How does a protein get a grip on a surface crowded with negative charge? This site on a PqqD family protein from Bacteroidaceae is mostly helical, with aspartates and glutamates set among leucines and a tyrosine. Covering the greasy side chains is favorable, but taking water away from the neighboring acids has a cost.

The target sequence: MKLKKDIEIEKGPDGYVLGGEGMEASEYDMLTPLSDEAVFLIREIGQEEFDEDTLAGMLCSEFGMDYTRALEEALELMNHWQDIGITRW

The starting binder, a 117-residue nanobody: QLQLVESGGGLVQAGGSLRLSCTASGSARRMGWFRQGPGKEREFVASISWSSGSTYYVDSVKGRFTISRDNAKNTLYLQMNSLKSEDTAVYYCAAFVLVGGRAWTHWGKGTRVTVSS

This is the structural model for those sequences.
Amino acid sequence: MKLKKDIEIEKGPDGYVLGGEGMEASEYDMLTPLSDEAVFLIREIGQEEFDEDTLAGMLCSEFGMDYTRALEEALELMNHWQDIGITRW
Amino acid sequence: QLQLVESGGGLVQAGGSLRLSCTASGSARRMGWFRQGPGKEREFVASISWSSGSTYYVDSVKGRFTISRDNAKNTLYLQMNSLKSEDTAVYYCAAFVLVGGRAWTHWGKGTRVTVSS
């Protein structure tokens, strides 16, 4: 799985949000601040291929997360990113 | 309602082998094995993706343990070879599921593995 090419993280009034021409997300998703974990992961992945193991490993390494929590968050993030249309194969 | 039932634990000598099984009543995004040794916290052992079949192992079991899944039987396996006393633990089957965009971990009741010298 990969992020779409034109996805950007933009500075909003309440924190960082998704932006860019690759966005198919609802207006709600563009107004919702990203978690620190999501900002880190999106920036770190760039255009690289990833799966839930990739994301969980990054979360464990950067945030010191327990593996179970990191994997749960990775699965939730990937599901959300697919739902709002910012992923590709 | 996801039910996980482990089996295959027992007493085995160091250097021996055991095969653990876990039968699931439903599907998951990823399934795996965790273990809890005496006086220790539960730790990750291995997991397998339901969709891709990709596997992940903790370093201490790489090359000795093999995780696999039989889709027809809805059963998760752990083949444990070259067992060491450090592998003594209760082994738990785990399933990672998504419901309404939230991830949940379901646990089995565990099966005991004892490795003697």
């Amino acid at each position: 799985m990969k992020l779409k090419k034109d996805i950007e993280i933009e500075k909003g009034p309440d924190g960082y949000v998704l932006g860019g021409e690759g966005m198919e997300a609802s207006e709600y998703d563009m107004l919702t601040p990203l978690s620190d974990e999501a900002v880190f992961l999106i920036r770190e992945i760039g255009q690289e291929e990833f799966d839930e193991d990739t994301l969980a490993g990054m979360l464990c390494s950067e945030f010191g997360m327990d593996y179970t929590r990191a994997l749960e968050e990775a699965l939730e993030l990937m599901n959300h990113w697919q739902d709002i249309g910012i992923t590709r194969w | 309602q996801l039910q996980l039932v482990e089996s295959g634990g027992g007493l085995v000598q160091a250097g021996g082998s055991l095969r653990l099984s876990c039968t699931a009543s439903g599907s998951a995004r990823r399934m795996g094995w965790f273990r809890q040794g005496p006086g220790k916290e539960r730790e990750f052992v291995a997991s397998i993706s339901w969709s891709s079949g990709s596997t992940y192992y903790v370093d201490s079991v790489k090359g000795r343990f093999t995780i696999s899944r039989d889709n027809a039987k809805n059963t998760l396996y752990l083949q444990m070879n070259s067992l060491k006393s450090e592998d003594t633990a209760v082994y738990y089957c785990a399933a990672f599921v998504l419901v309404g965009g939230r991830a949940w971990t379901h646990w089995g009741k565990g099966t005991r593995v004892t490795v003697s010298s």

Every structure and binding outcome here comes from computation, not measurement. Residues are numbered sequentially along each chain, without an antibody numbering scheme. Each round is compared with the baseline, the best design so far.

## Round 1: S49N+Y56K

Does S49N+Y56K improve on the starting design? No, predicted binding declines. Originally, binder Ser49 grazes target Glu52, and binder Tyr56 rests against target Tyr67. The variant has no reliable pose, and this round cannot separate the two substitutions. Neither is kept.

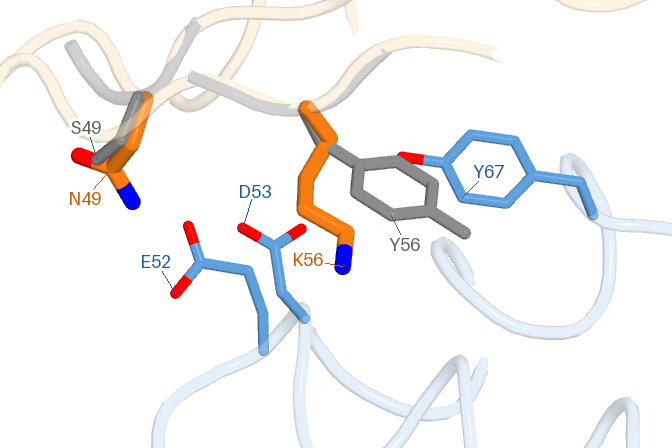
S49N+Y56K overlaid on the baseline pose near Glu52, Asp53 and Tyr67, with old side chains gray, new ones orange and target residues blue. Throughout, dashed lines are the polar contacts of just the one model drawn; the text goes by what most predictions agree on, which may be fewer bonds.

## Round 2: Y56K

Does binding go down with Y56K alone? Yes, it is predicted to drop. The ring that meets target Tyr67 is gone, and the binder's placement becomes uncertain. Even near acids, a positive charge is apparently no automatic gain.

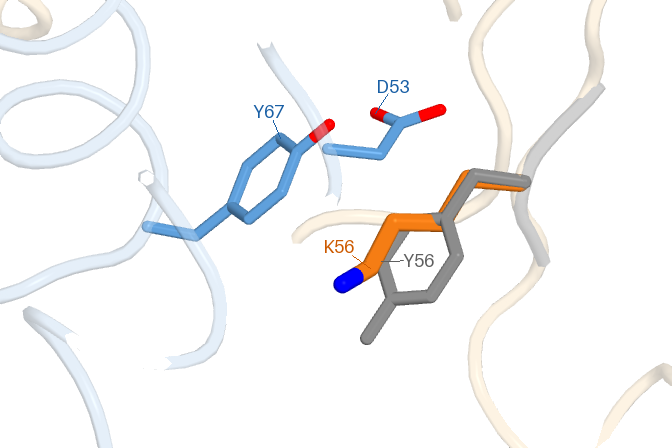
Y56K overlaid on the baseline pose, with target Asp53 and Tyr67.

## Round 3: S47G

Does S47G hurt or help? It hurts predicted binding. Binder Ser47 hydrogen-bonds to target Tyr67, and glycine has no hydroxyl to offer. Losing that bond is a plausible cause, although the variant yields no dependable pose to check.

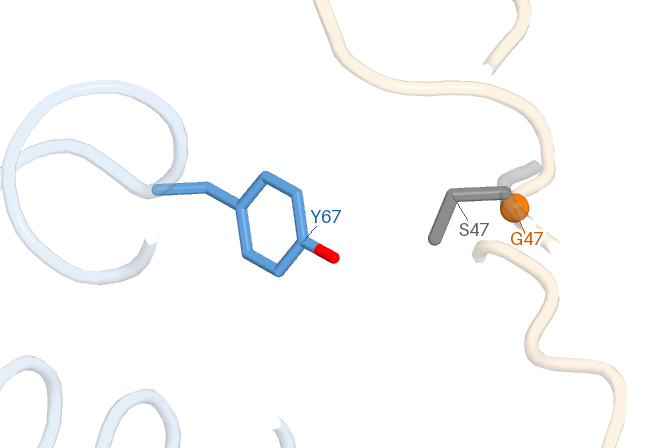
S47G overlaid on the baseline pose, beside target Tyr67.

## Round 4: S49N+W104S

Does S49N+W104S compromise binding? It doesn't; it strengthens predicted binding, and the pair enters the baseline. Binder Asn49 hydrogen-bonds to target Glu52, which the shorter serine only brushes. Binder position 104 hardly meets target Glu72 as either tryptophan or serine. The new bond looks useful, but either substitution could be responsible.

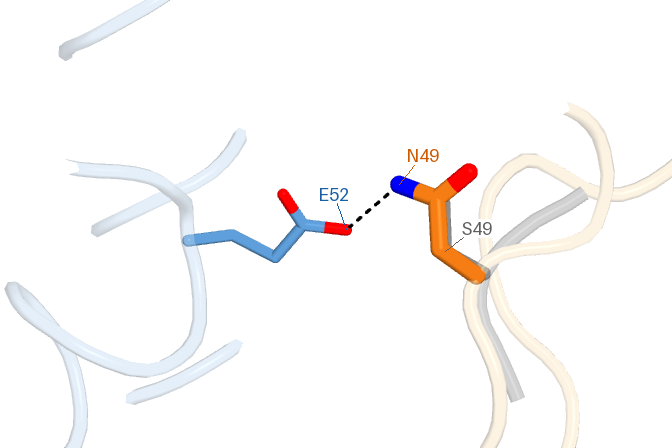
S49N beside target Glu52.

## Round 5: Y56N

Which way does Y56N move binding? Sharply upward in the prediction, so it is carried forward. Binder Tyr56 lies against target Asp53 and Tyr67, whereas Asn56 gives up Tyr67, stays against Asp53 and hydrogen-bonds to it. Binder Arg30 also gains a salt bridge to target Asp51. Since lysine fares poorly here, the benefit probably comes from a short amide fitting beside the acid, rather than from simply removing the ring.

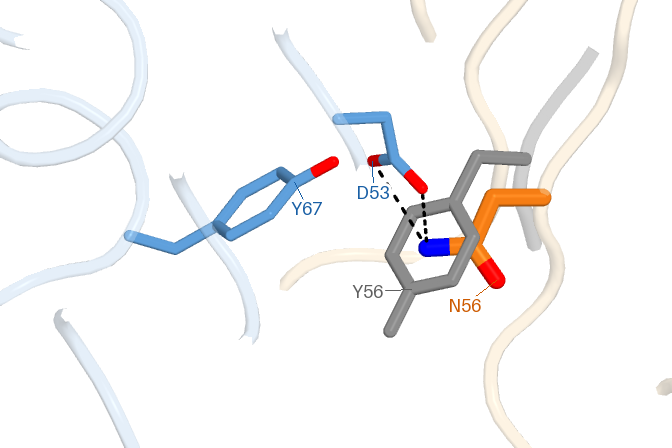
Y56N with target Asp53 and Tyr67.

## Round 6: S104W

Does restoring tryptophan with S104W improve binding? No, predicted binding declines steeply. Binder Ser104 only skims target Glu72, and the variant cannot be placed reliably, so contacts do not explain the loss. Still, this reversal shows that serine matters in the current baseline.

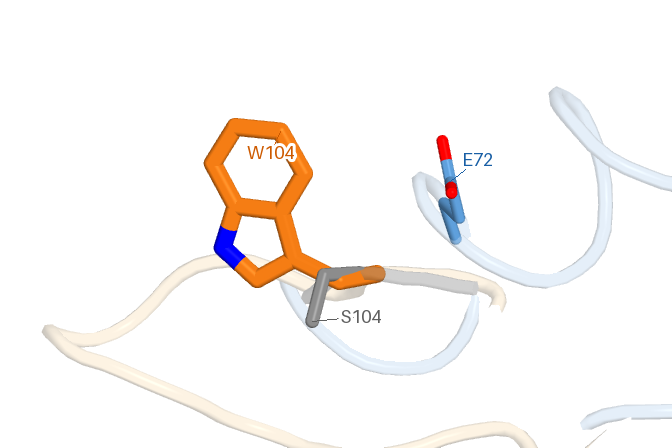
S104W overlaid on the baseline pose, near target Glu72.

## Round 7: R29D+A103S

Does binding fall with R29D+A103S? Yes, computed binding drops a long way. Binder Arg29 leans on target Leu75, while binder Ala103 nestles against Glu72, Leu75 and Glu76, its backbone hydrogen-bonding to Glu76. No convincing pose emerges for the variant. Aspartate may be repelled by the acidic surface, or serine may suit the snug spot poorly.

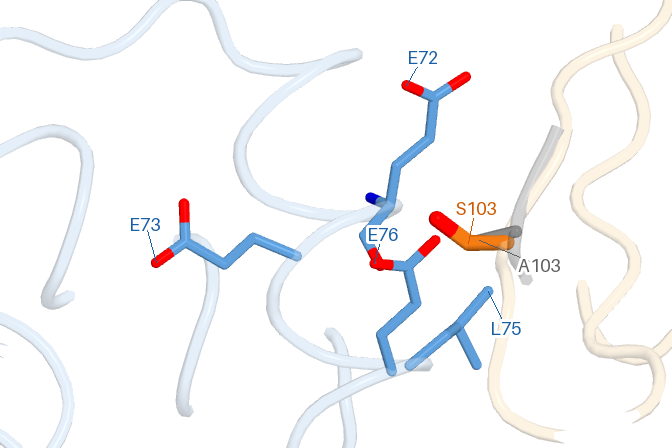
A103S overlaid on the baseline pose, with target Glu72, Glu73, Leu75 and Glu76.

## Round 8: R102Y+S104M

Does R102Y+S104M help or hurt? It hurts badly in the model. Binder Arg102 forms a salt bridge with target Glu76, which the neutral tyrosine scarcely reaches. Met104, like serine, only brushes target Glu72. Binder Ala103 also loses contact with target Leu75, and binder Thr105 loses its backbone hydrogen bond to Glu72. The missing charge pair is a likely contributor, though methionine may share the blame.

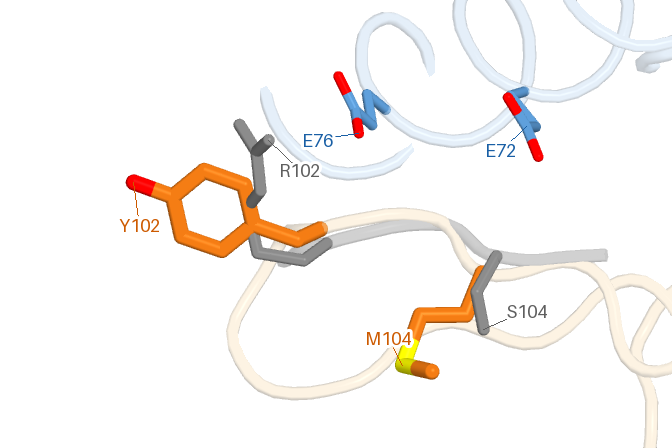
R102Y+S104M with target Glu72 and Glu76.

## Round 9: S104F

Is binding compromised by S104F? Yes, severely, according to the prediction. Both side chains make only glancing contact with target Glu72, leaving the result unexplained by contacts. Together with tryptophan, phenylalanine suggests that bulk here disturbs the binder's loop.

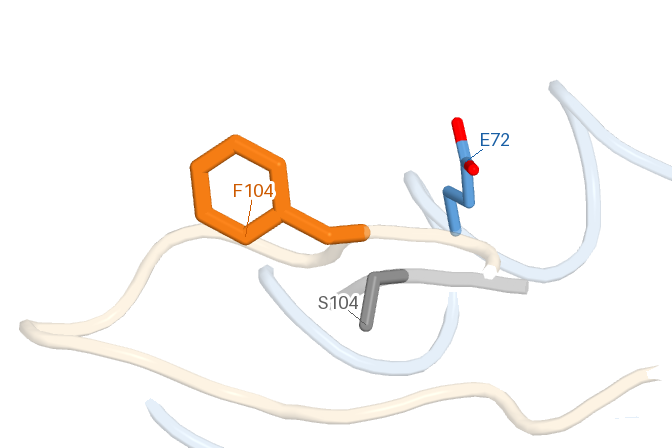
S104F near target Glu72.

## Round 10: N49H

In which direction does N49H shift binding? Far downward, as modelled. Binder Asn49 donates a hydrogen bond to target Glu52, while the histidine variant has no trustworthy pose. Histidine can donate such bonds too, but its larger ring may not fit the same geometry.

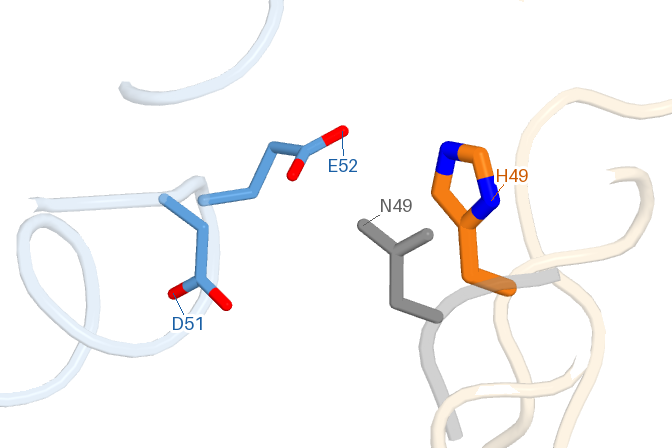
N49H with target Asp51 and Glu52.

## Round 11: G101W+A103Q

Does G101W+A103Q bind better than the baseline? No, it is expected to bind much worse. Binder Gly101 sits at the fringe of target Glu76 and Asn79, and binder Ala103 lies close against the helix. The variant's placement is unresolved, but either larger side chain could crowd this approach.

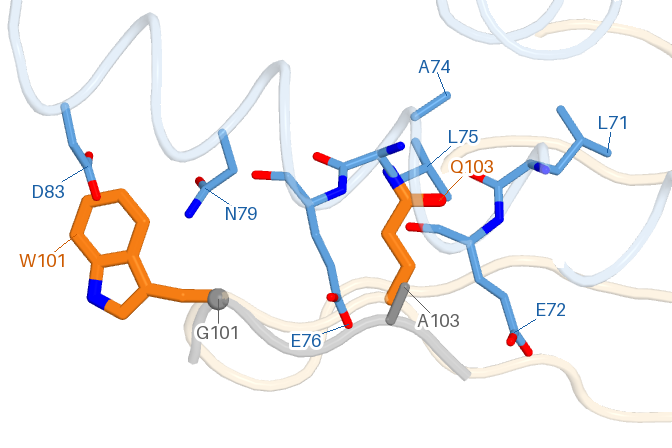
G101W+A103Q overlaid on the baseline pose, with target residues including Glu72, Leu75, Glu76 and Asn79.

## Round 12: W50G

Does W50G lower binding? Yes, predicted binding plunges. Binder Trp50 has no consistent contact with the target, and the glycine variant gives no clear pose, so contacts offer no explanation. The tryptophan might support the binder's own structure around Asn49.

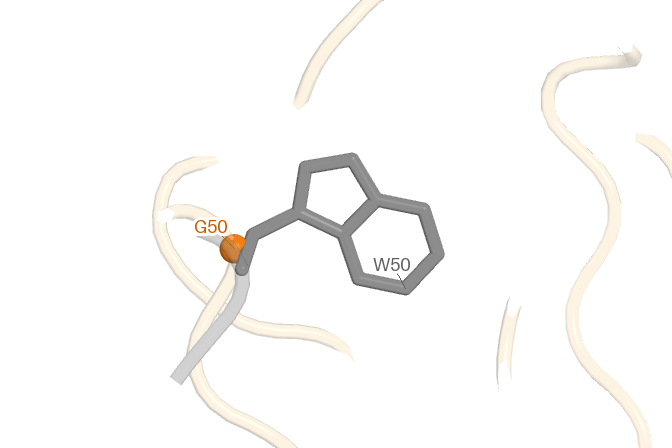
W50G, with no target residue close enough to be drawn.

## Round 13: F96Y

Is F96Y a help or a hindrance? A major hindrance to computed binding. Binder Phe96 presses against target Thr68 and Leu71. Tyrosine keeps both contacts and adds a hydrogen bond to Thr68, but binder Leu98 loses touch with target Leu75. Accommodating the hydroxyl may shift nearby packing, costing more than the bond returns.

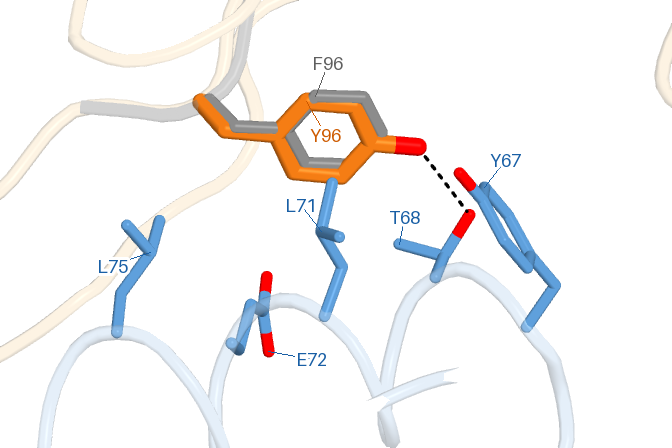
F96Y among target Tyr67, Thr68, Leu71, Glu72 and Leu75.

## Round 14: R30H

Does R30H compromise binding? Yes, modelled binding is weaker. Binder Arg30 forms salt bridges with target Asp51, Glu52 and Asp53. Histidine, usually neutral, hydrogen-bonds to Glu52 and Asp53 and touches Leu71, but makes no salt bridge. Binder Ser47 gains packing against target Tyr67, while binder Asn56 and Leu98 lose their holds on Asp53 and Leu75, respectively. Hydrogen bonds seem only a partial replacement for charge here.

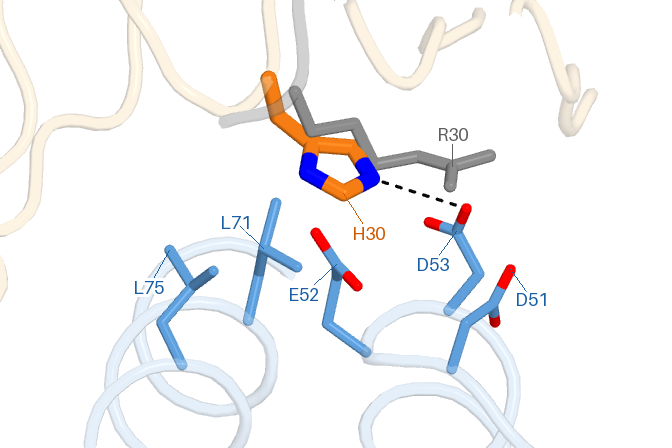
R30H with target Asp51, Glu52, Asp53, Leu71 and Leu75.

## Round 15: G101A+S104P

Where does G101A+S104P take binding? Steeply downward in the prediction. Binder Gly101 and Ser104 make little contact with the target, and the variant lacks a credible pose. Both substitutions restrict the backbone, so either might distort the loop.

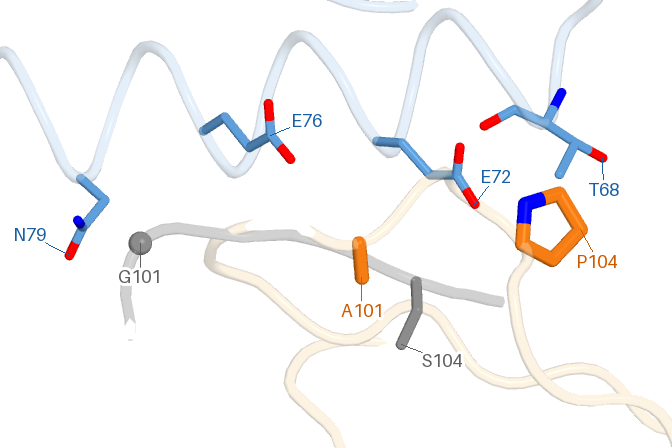
G101A+S104P overlaid on the baseline pose, with target Thr68, Glu72, Glu76 and Asn79.

## Round 16: T105N

Is binding improved by T105N? No, it is predicted to decline greatly. Binder Thr105 sits against target Thr68 and hydrogen-bonds to Glu72 through both backbone and side chain. The variant's pose is uncertain, but asparagine, though polar, may put its donor in an unsuitable place.

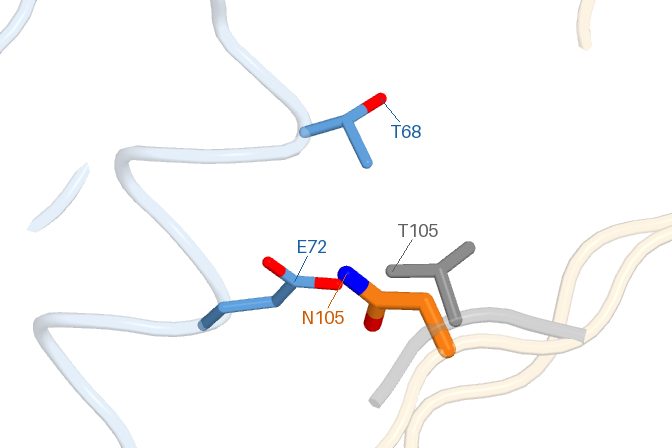
T105N overlaid on the baseline pose, with target Thr68 and Glu72.

## Round 17: T105L

Does binding go down with T105L? Yes, it drops heavily in the model, again without a reliable pose. Leucine lacks the hydroxyl that bonds to target Glu72 and brings more bulk near Thr68. Taken with asparagine, this suggests that threonine's compact shape and hydroxyl work together.

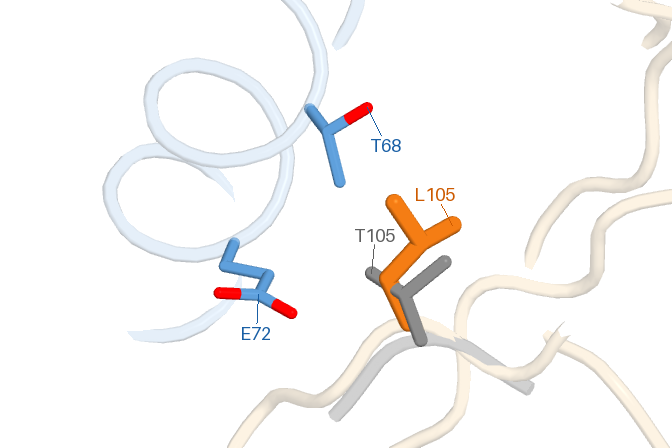
T105L overlaid on the baseline pose, with target Thr68 and Glu72.

## What this target wants

The best design overall comes from round 5 and carries S49N+Y56N+W104S: QLQLVESGGGLVQAGGSLRLSCTASGSARRMGWFRQGPGKEREFVASINWSSGSTNYVDSVKGRFTISRDNAKNTLYLQMNSLKSEDTAVYYCAAFVLVGGRASTHWGKGTRVTVSS

It is predicted to bind far better than the start, with moderate confidence in the modelled interface.

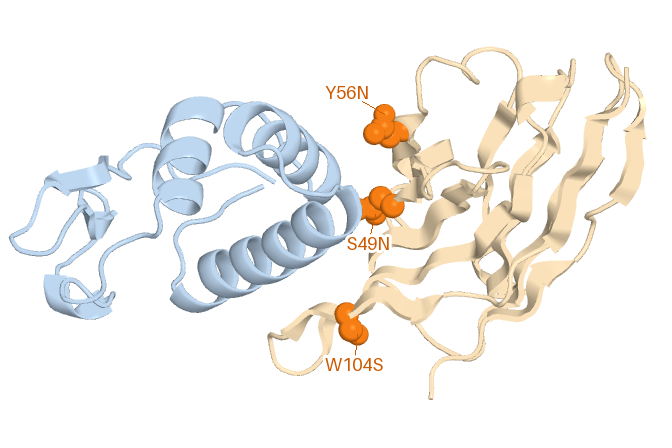
The whole final complex, with the target pale blue, the binder pale orange and the S49N+Y56N+W104S side chains as orange spheres.

The predictions favor precisely placed partners for the target's acids. Binder Arg30 supplies positive charge to Asp51, Glu52 and Asp53, supported by the short amides of Asn49 and Asn56. Binder Arg102 pairs with target Glu76, and binder Thr105 offers a hydroxyl to Glu72.

They also favor close nonpolar packing. Binder Phe34 and Phe44, neither varied here, meet target Tyr67 alongside a hydrogen bond from binder Ser47. Binder Phe96 covers target Thr68 and Leu71, while binder Arg29, Leu98 and Ala103 gather around target Leu75.

On the binder, the predictions argue against lysine at 56, histidine at 30 or 49, an added hydroxyl at 96 and replacing Thr105. Enlarging Gly101 or Ala103 looks risky too, though that evidence comes only from paired substitutions. Finally, they favor keeping Trp50 and a small serine at 104: a residue that hardly meets the target is not necessarily free to change.